Side-chain swaps in a minibinder against a TIGR01244 family protein

The target was a TIGR01244 family protein from Gammaproteobacteria.

Target sequence: MDNKQLTPQLHVASQISKDDIAAIAAQGFKVILNNRPDGEGEDQPLAAEIEAEAKAHGIEYIYQPVVGTAITDEDVENFGNTIANNDGPIFAHCRTGTRCTILWMLSQAKNQSADELLATAAKAGYSLEQVRGRLEGLNKERAGSA

Starting binder sequence: SDEEIKKRLKKYKEPKILFYAYKYFKKKLPNLTLENFIKFLEKYVKEKGEEALFNLFDINPEIAEEKLKEFLKQ

Predicted structure:
Amino acid sequence: MDNKQLTPQLHVASQISKDDIAAIAAQGFKVILNNRPDGEGEDQPLAAEIEAEAKAHGIEYIYQPVVGTAITDEDVENFGNTIANNDGPIFAHCRTGTRCTILWMLSQAKNQSADELLATAAKAGYSLEQVRGRLEGLNKERAGSA
Amino acid sequence: SDEEIKKRLKKYKEPKILFYAYKYFKKKLPNLTLENFIKFLEKYVKEKGEEALFNLFDINPEIAEEKLKEFLKQ
């Protein structure tokens, strides 16, 4: 597995299997956040199978499936609430880690500029300039709602 | 039907990404049909490959919309 750090408390990663859980536990993660709907890909492990293994290692498992084509405001709010309500460290995953990273950026746009968020994502290996317009739109809404 | 759509998409490695994409864009693009969506998929895979297709819909939905609109004008 190849998790990337976005913040001191949040890592993002591609699809995992139950065989990855021991290593995730050994790295000290307290929460696994799964953003990938069951049955998305042919060889995708079931969320319930991973959850059972996570619980056996004392890791809290959170299933918050998000369809990448149609990320909703509720998806973003749920992601933001999960990372805010857990001191971490949190291991978030989807298909490639990209969906989790986009969710994180959108959830933080009320608190950070598009430049800051894109730089953080790029440092983690996610080149996501296509999200800039969405982030800048949310940055303006933050300013307007004050 | 959803079952017919799923049957047409089973040959792809990430069939549910494409299923969700069709359902989403069908609501936004009134001229989108299953047949012209499948033709779009086949052309895109031939030109760019399956992985680019999945990334198009999974992480670039605004670009996907532009490309679908352009395809439908033909």

All structures and binding outcomes described here were computed, not measured.

(1) The first variant put lysine in place of the binder's Glu14 and tyrosine in place of Ala21. Glu14, in a loop, had formed a salt bridge with target Arg36 and lain against Arg95, near Glu40; Ala21, in helix 2, had grazed target Thr69. Here the swaps sharply lowered predicted binding. No reliable pose emerged. Charge repulsion by the arginines or crowding by the tyrosine could have been responsible.

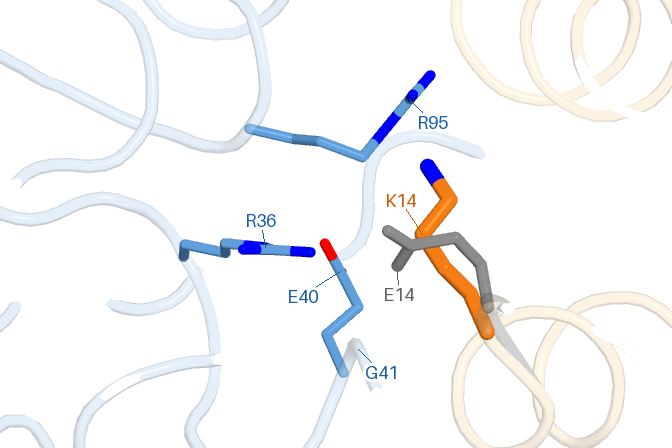
Lysine (orange) in place of Glu14 (gray), overlaid on the earlier pose, with target Arg36, Glu40, Gly41 and Arg95 (blue). Dashes in these pictures mark polar contacts in a single prediction; some don't hold up in repeat predictions, and the text doesn't count them.

(2) Valine went in place of Tyr24, which had rested on target Thr69 and Ala70 from helix 2, and asparagine in place of Phe57, which had made a backbone hydrogen bond to that threonine from helix 4. Predicted affinity trailed far behind that of the starting design. The binder could not be placed confidently, perhaps because one or both rings had supported the fit around target Thr69.

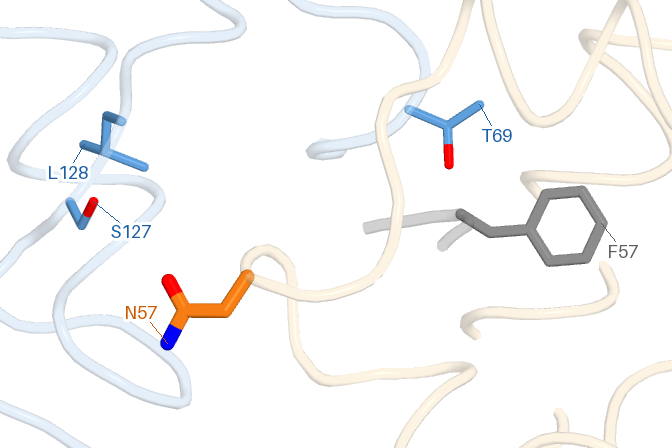
Asparagine in place of Phe57, overlaid on the earlier pose, with target Thr69, Ser127 and Leu128.

(3) Serine was tried in place of Leu41, a helix 3 residue without lasting target contact. The predicted effect was stronger binding, and this variant became the working design. Serine made no steady contact either, so the contacts did not explain the gain.

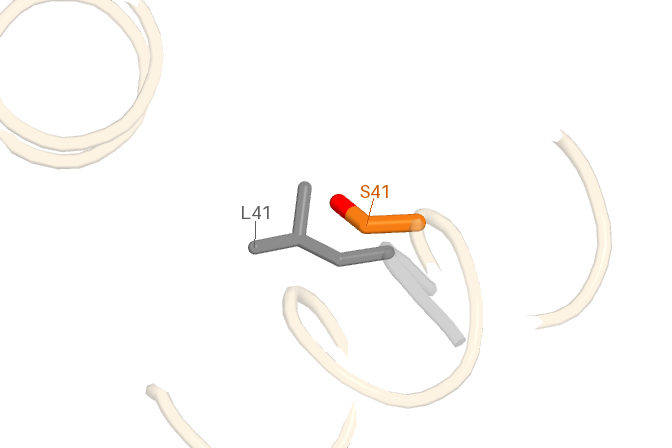
Serine in place of Leu41, with no target residue close enough to draw.

(4) Tryptophan went in place of Glu51, which had formed a salt bridge from helix 4 to target Arg95. The prediction marked this as probably a much worse binder. No dependable pose remained, suggesting that a bulky, uncharged ring was poorly accommodated beside the arginine.

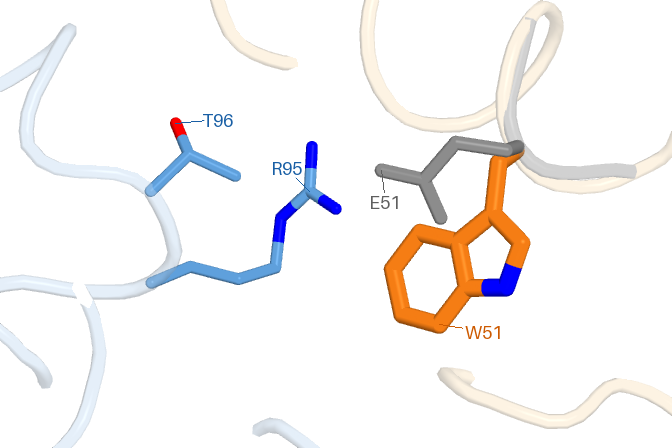
Tryptophan in place of Glu51, overlaid on the earlier pose, with target Arg95 and Thr96.

(5) Glutamine was put in place of Tyr24, whose ring had lain against target Thr69 and Ala70. In the model, the swap appeared to leave the design far worse at binding. Its placement became uncertain, probably because a flexible polar side chain could not supply the ring's broad packing surface.

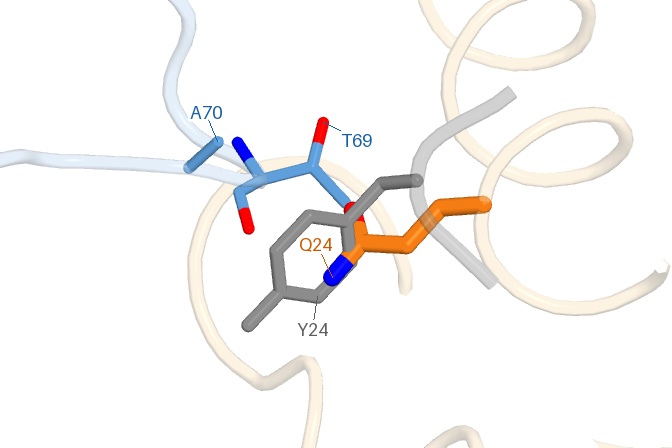
Glutamine in place of Tyr24, with target Thr69 and Ala70.

(6) Tyrosine went in place of Lys16 in helix 2, which had packed against target Gly39 and Glu40 and shared a backbone hydrogen bond with the latter. On evaluation, the predicted effect on binding was unfavorable. Tyrosine kept the packing but lost that bond, although binder Ile59 gained a backbone hydrogen bond to target Gln130. The rigid ring may have fitted this target loop less well.

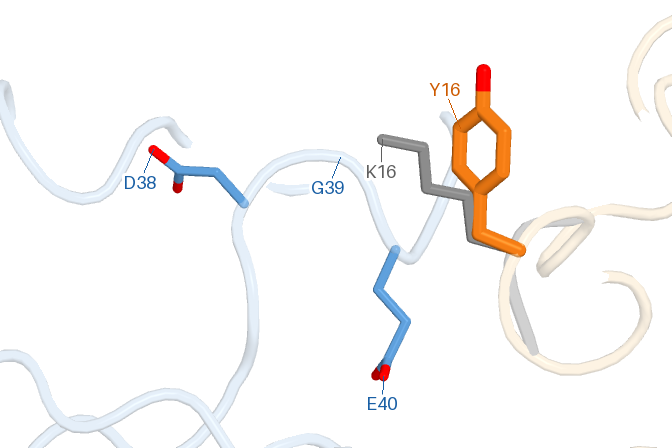
Tyrosine in place of Lys16, with target Asp38, Gly39 and Glu40.

(7) Glutamate was tried in place of Ile59, which had leaned on target Thr98 from helix 4. Here the swap greatly raised predicted binding, and it entered the working design. Glu59 formed a salt bridge with target Arg95, packed against and hydrogen-bonded to Thr96 and Thr98, and made a backbone hydrogen bond to Gln130. A site offering an arginine and two threonines apparently suited a carboxylate, which can accept hydrogen bonds as a hydrocarbon cannot.

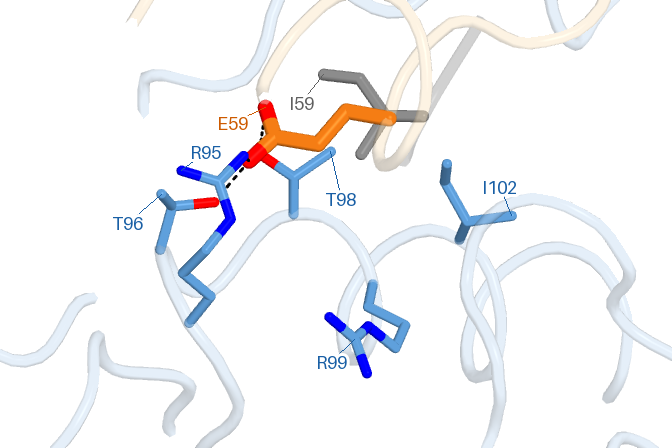
Glutamate in place of Ile59, with target Arg95, Thr96, Thr98, Arg99 and Ile102.

(8) Threonine went in place of both Ile17 and Asn55. Ile17, in helix 2, had packed against target Glu40 and Arg95, and Asn55, in helix 4, had hydrogen-bonded to that arginine. Computed affinity fell short of the working design's. Thr55 kept the bond, but Thr17 only brushed target Glu40. Nearby, binder Glu14 traded a hydrogen bond to the backbone of target Gly41 for packing against Glu40 and Gly41, and binder Lys16 gained a bond to the backbone of target Asp38. Reduced packing at position 17 was a plausible cause, though neither swap was tested alone.

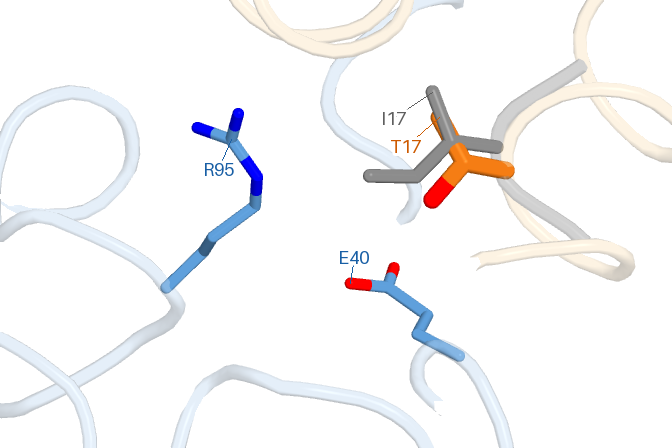
Threonine in place of Ile17, with target Glu40 and Arg95.

(9) Leucine was put in place of Tyr12, a loop residue without steady target contact, and tyrosine in place of Glu62, which had skimmed target Gln130 from helix 5. The expected effect was weaker binding. Contacts at both positions were unchanged, but binder Glu14 lost its hydrogen bond to target Gly41, hinting at an indirect disturbance of the binder's loop.

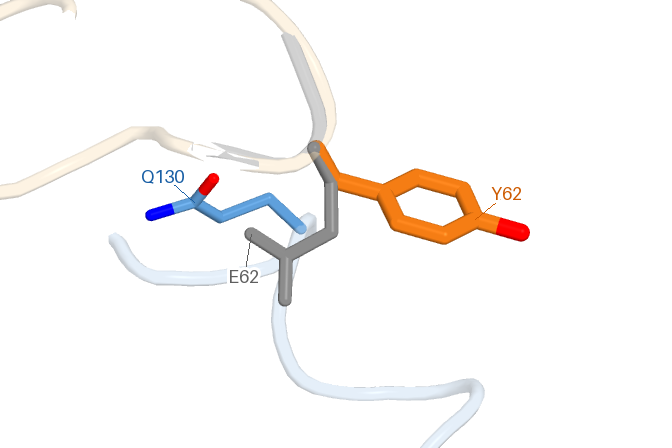
Tyrosine in place of Glu62, with target Gln130.

(10) Phenylalanine went in place of Tyr24, which had covered target Thr69 and Ala70, and aspartate in place of Glu51, a salt-bridge partner of target Arg95. The prediction pointed to a probably neutral change, and the pair was not kept. Phe24 preserved the packing, whereas Asp51 made no steady contact. Unless opposing effects cancelled, both the tyrosine hydroxyl and this salt bridge were dispensable, implying that bulk had been the trouble with tryptophan at position 51.

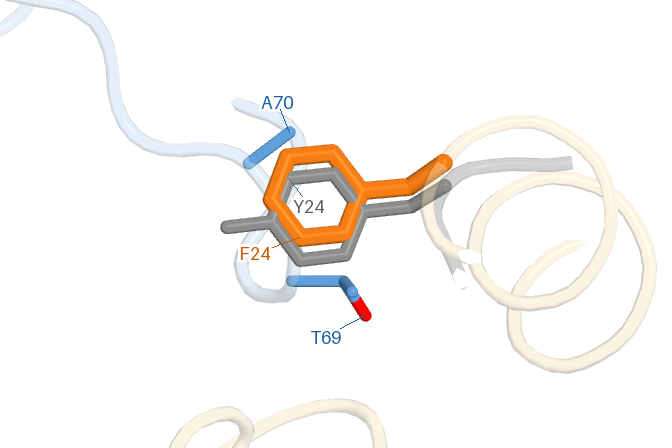
Phenylalanine in place of Tyr24, with target Thr69 and Ala70.

(11) Glycine was tried in place of the terminal Ser1, which had no regular target partner, and leucine in place of Lys16, which at this stage only packed against target Gly39 and Glu40. In the model, the swaps appeared to improve binding, and both joined the working design. Leu16 kept the packing and restored the backbone hydrogen bond with target Glu40, while Gly1 made no steady contact. A closer fit by leucine seemed the likelier cause, although it was not isolated.

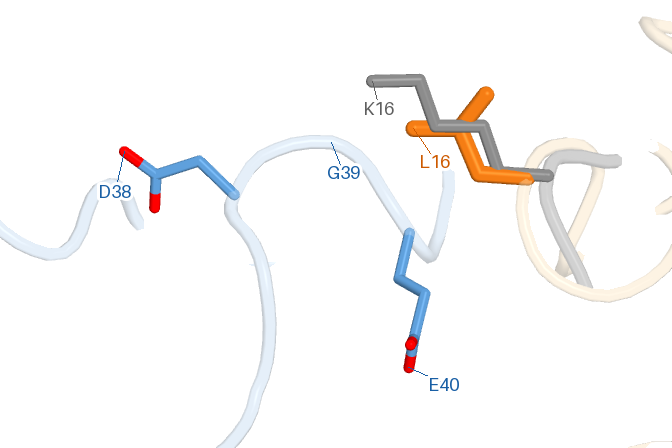
Leucine in place of Lys16, with target Asp38, Gly39 and Glu40.

(12) Helix 4 received glutamine in place of Glu51 and glutamate in place of Asp58. Both original residues had formed salt bridges with target Arg95, and Asp58 had also paired with target Arg99, close to Glu40. The computed verdict on binding was unfavorable. Gln51 held target Arg95 by a hydrogen bond, while Glu58 kept its salt bridges and added packing against target Gly68. Since losing the bridge at position 51 had seemed tolerable, crowding by the longer acid was a reasonable, unproven explanation.

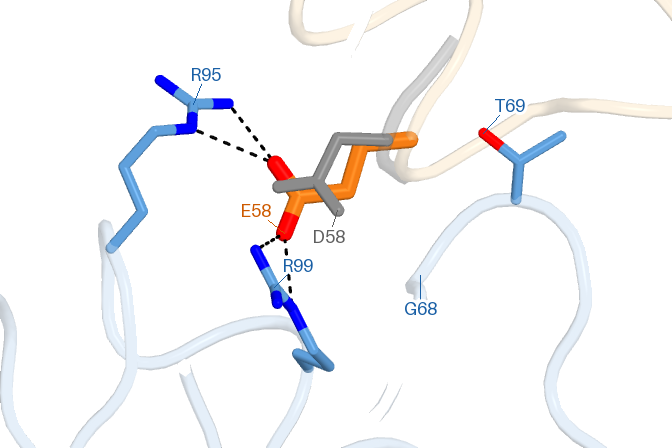
Glutamate in place of Asp58, with target Gly68, Thr69, Arg95 and Arg99.

(13) Tryptophan went in place of Asn55, which had hydrogen-bonded to target Arg95. Here the swap lowered modelled binding. The ring only grazed target Arg95 and Thr96, apparently giving up a polar bond for little packing in return.

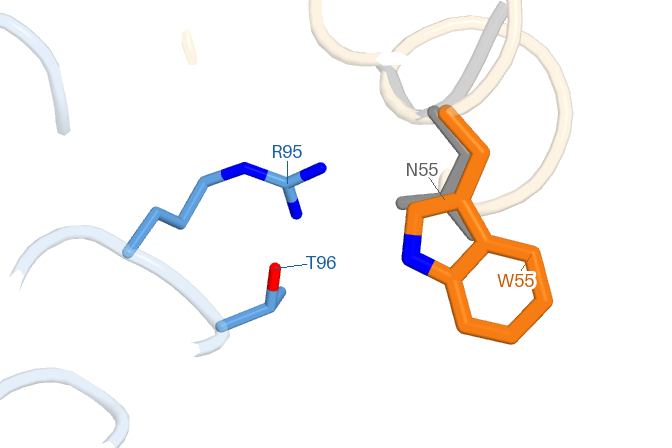
Tryptophan in place of Asn55, with target Arg95 and Thr96.

(14) Glutamate was put in place of Lys13, a loop residue hydrogen-bonded backbone to backbone with target Glu42. Predicted affinity trailed that of the working design. This bond survived, but the one between binder Leu16 and target Glu40 disappeared. The acidic target loop may have repelled the added negative charge.

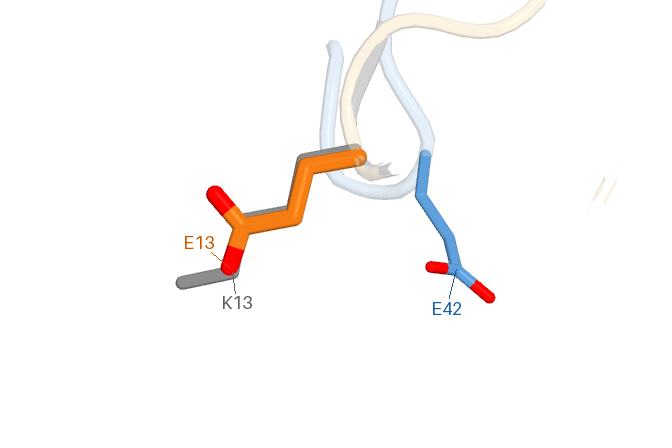
Glutamate in place of Lys13, with target Glu42.

(15) Glutamate went in place of Lys48, a helix 3 residue lacking persistent target contact. Binding was predicted to be about as strong as before, and the swap was not retained. Glu48 likewise found no partner, which probably explained why the charge reversal mattered little.

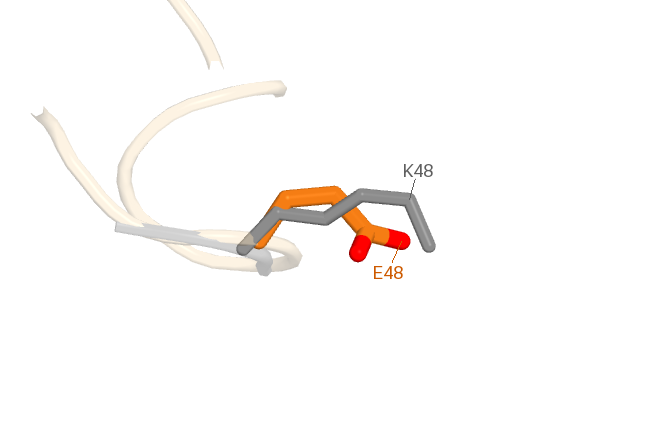
Glutamate in place of Lys48, with no target residue close enough to draw.

(16) Glutamate was tried in place of Ala21, which had lightly touched target Thr69. The prediction classed this as probably a far worse binder. No trustworthy pose was found. As with the earlier variant carrying tyrosine here, the result was consistent with a space too tight for a large side chain, and burying a charge may have added to the cost.

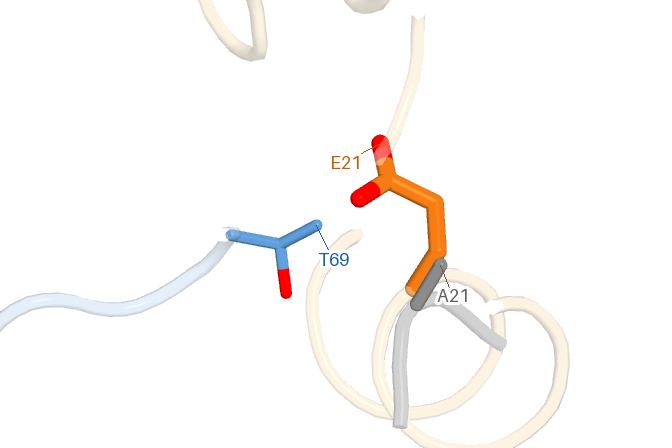
Glutamate in place of Ala21, overlaid on the earlier pose, with target Thr69.

(17) Aspartate went in place of Glu14, which had engaged target Arg36, Gly41 and Arg95, and glutamate in place of Asp58, the partner of target Arg95 and Arg99. When evaluated, the predicted effect was strongly unfavorable. Both acids kept their salt bridges, and Glu58 again met target Gly68. Asp14 packed against target Gly41 but lost the hydrogen bond to it and the packing against Arg95. Binder Leu16 also lost its bond to target Glu40, and binder Glu59 its salt bridge to target Arg95 and hydrogen bond to Thr96. With charge conserved, altered side-chain lengths had presumably shifted the wider network.

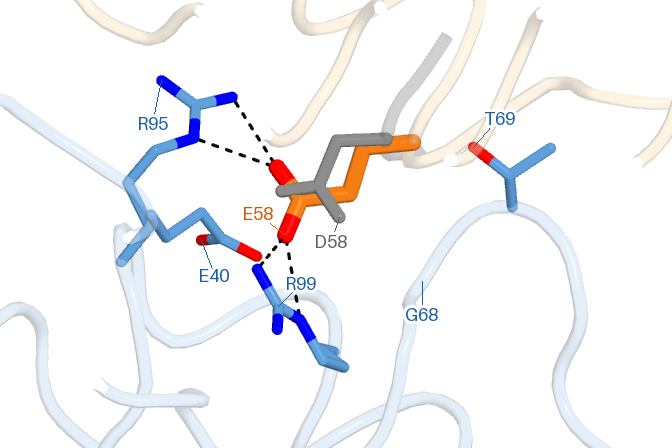
Glutamate in place of Asp58, with target Glu40, Gly68, Thr69, Arg95 and Arg99.

The best design was variant 11, predicted to bind far better than the start. It carried glycine in place of Ser1, leucine in place of Lys16, serine in place of Leu41 and glutamate in place of Ile59.

Final binder sequence: GDEEIKKRLKKYKEPLILFYAYKYFKKKLPNLTLENFIKFSEKYVKEKGEEALFNLFDENPEIAEEKLKEFLKQ

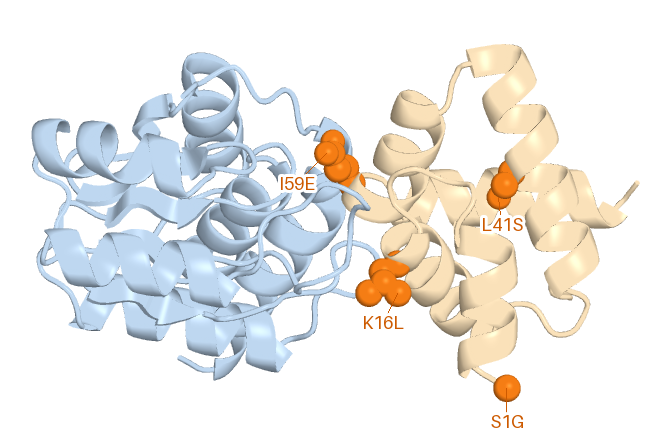
The final complex, with the target pale blue, the binder pale orange and side chains differing from the start as orange spheres.

The predictions favored a binder that met the target's arginines with acids of suitable length. The clearest gain came from Glu59, facing target Arg95, Thr96 and Thr98. Alongside it, binder Glu14 paired with target Arg36, binder Asp58 with target Arg95 and Arg99, and a small polar residue at position 55 hydrogen-bonded to target Arg95. Along binder helix 2, the predictions favored an aromatic ring at position 24 and a small residue at 21, both facing target Thr69; paired swaps also suggested aliphatic residues at 16 and 17 against target Glu40. They disfavored bulky rings at binder positions 16, 51 and 55, added negative charge at 13 and 21, and the combinations that changed the acids at 14 or 58, even when charge was preserved.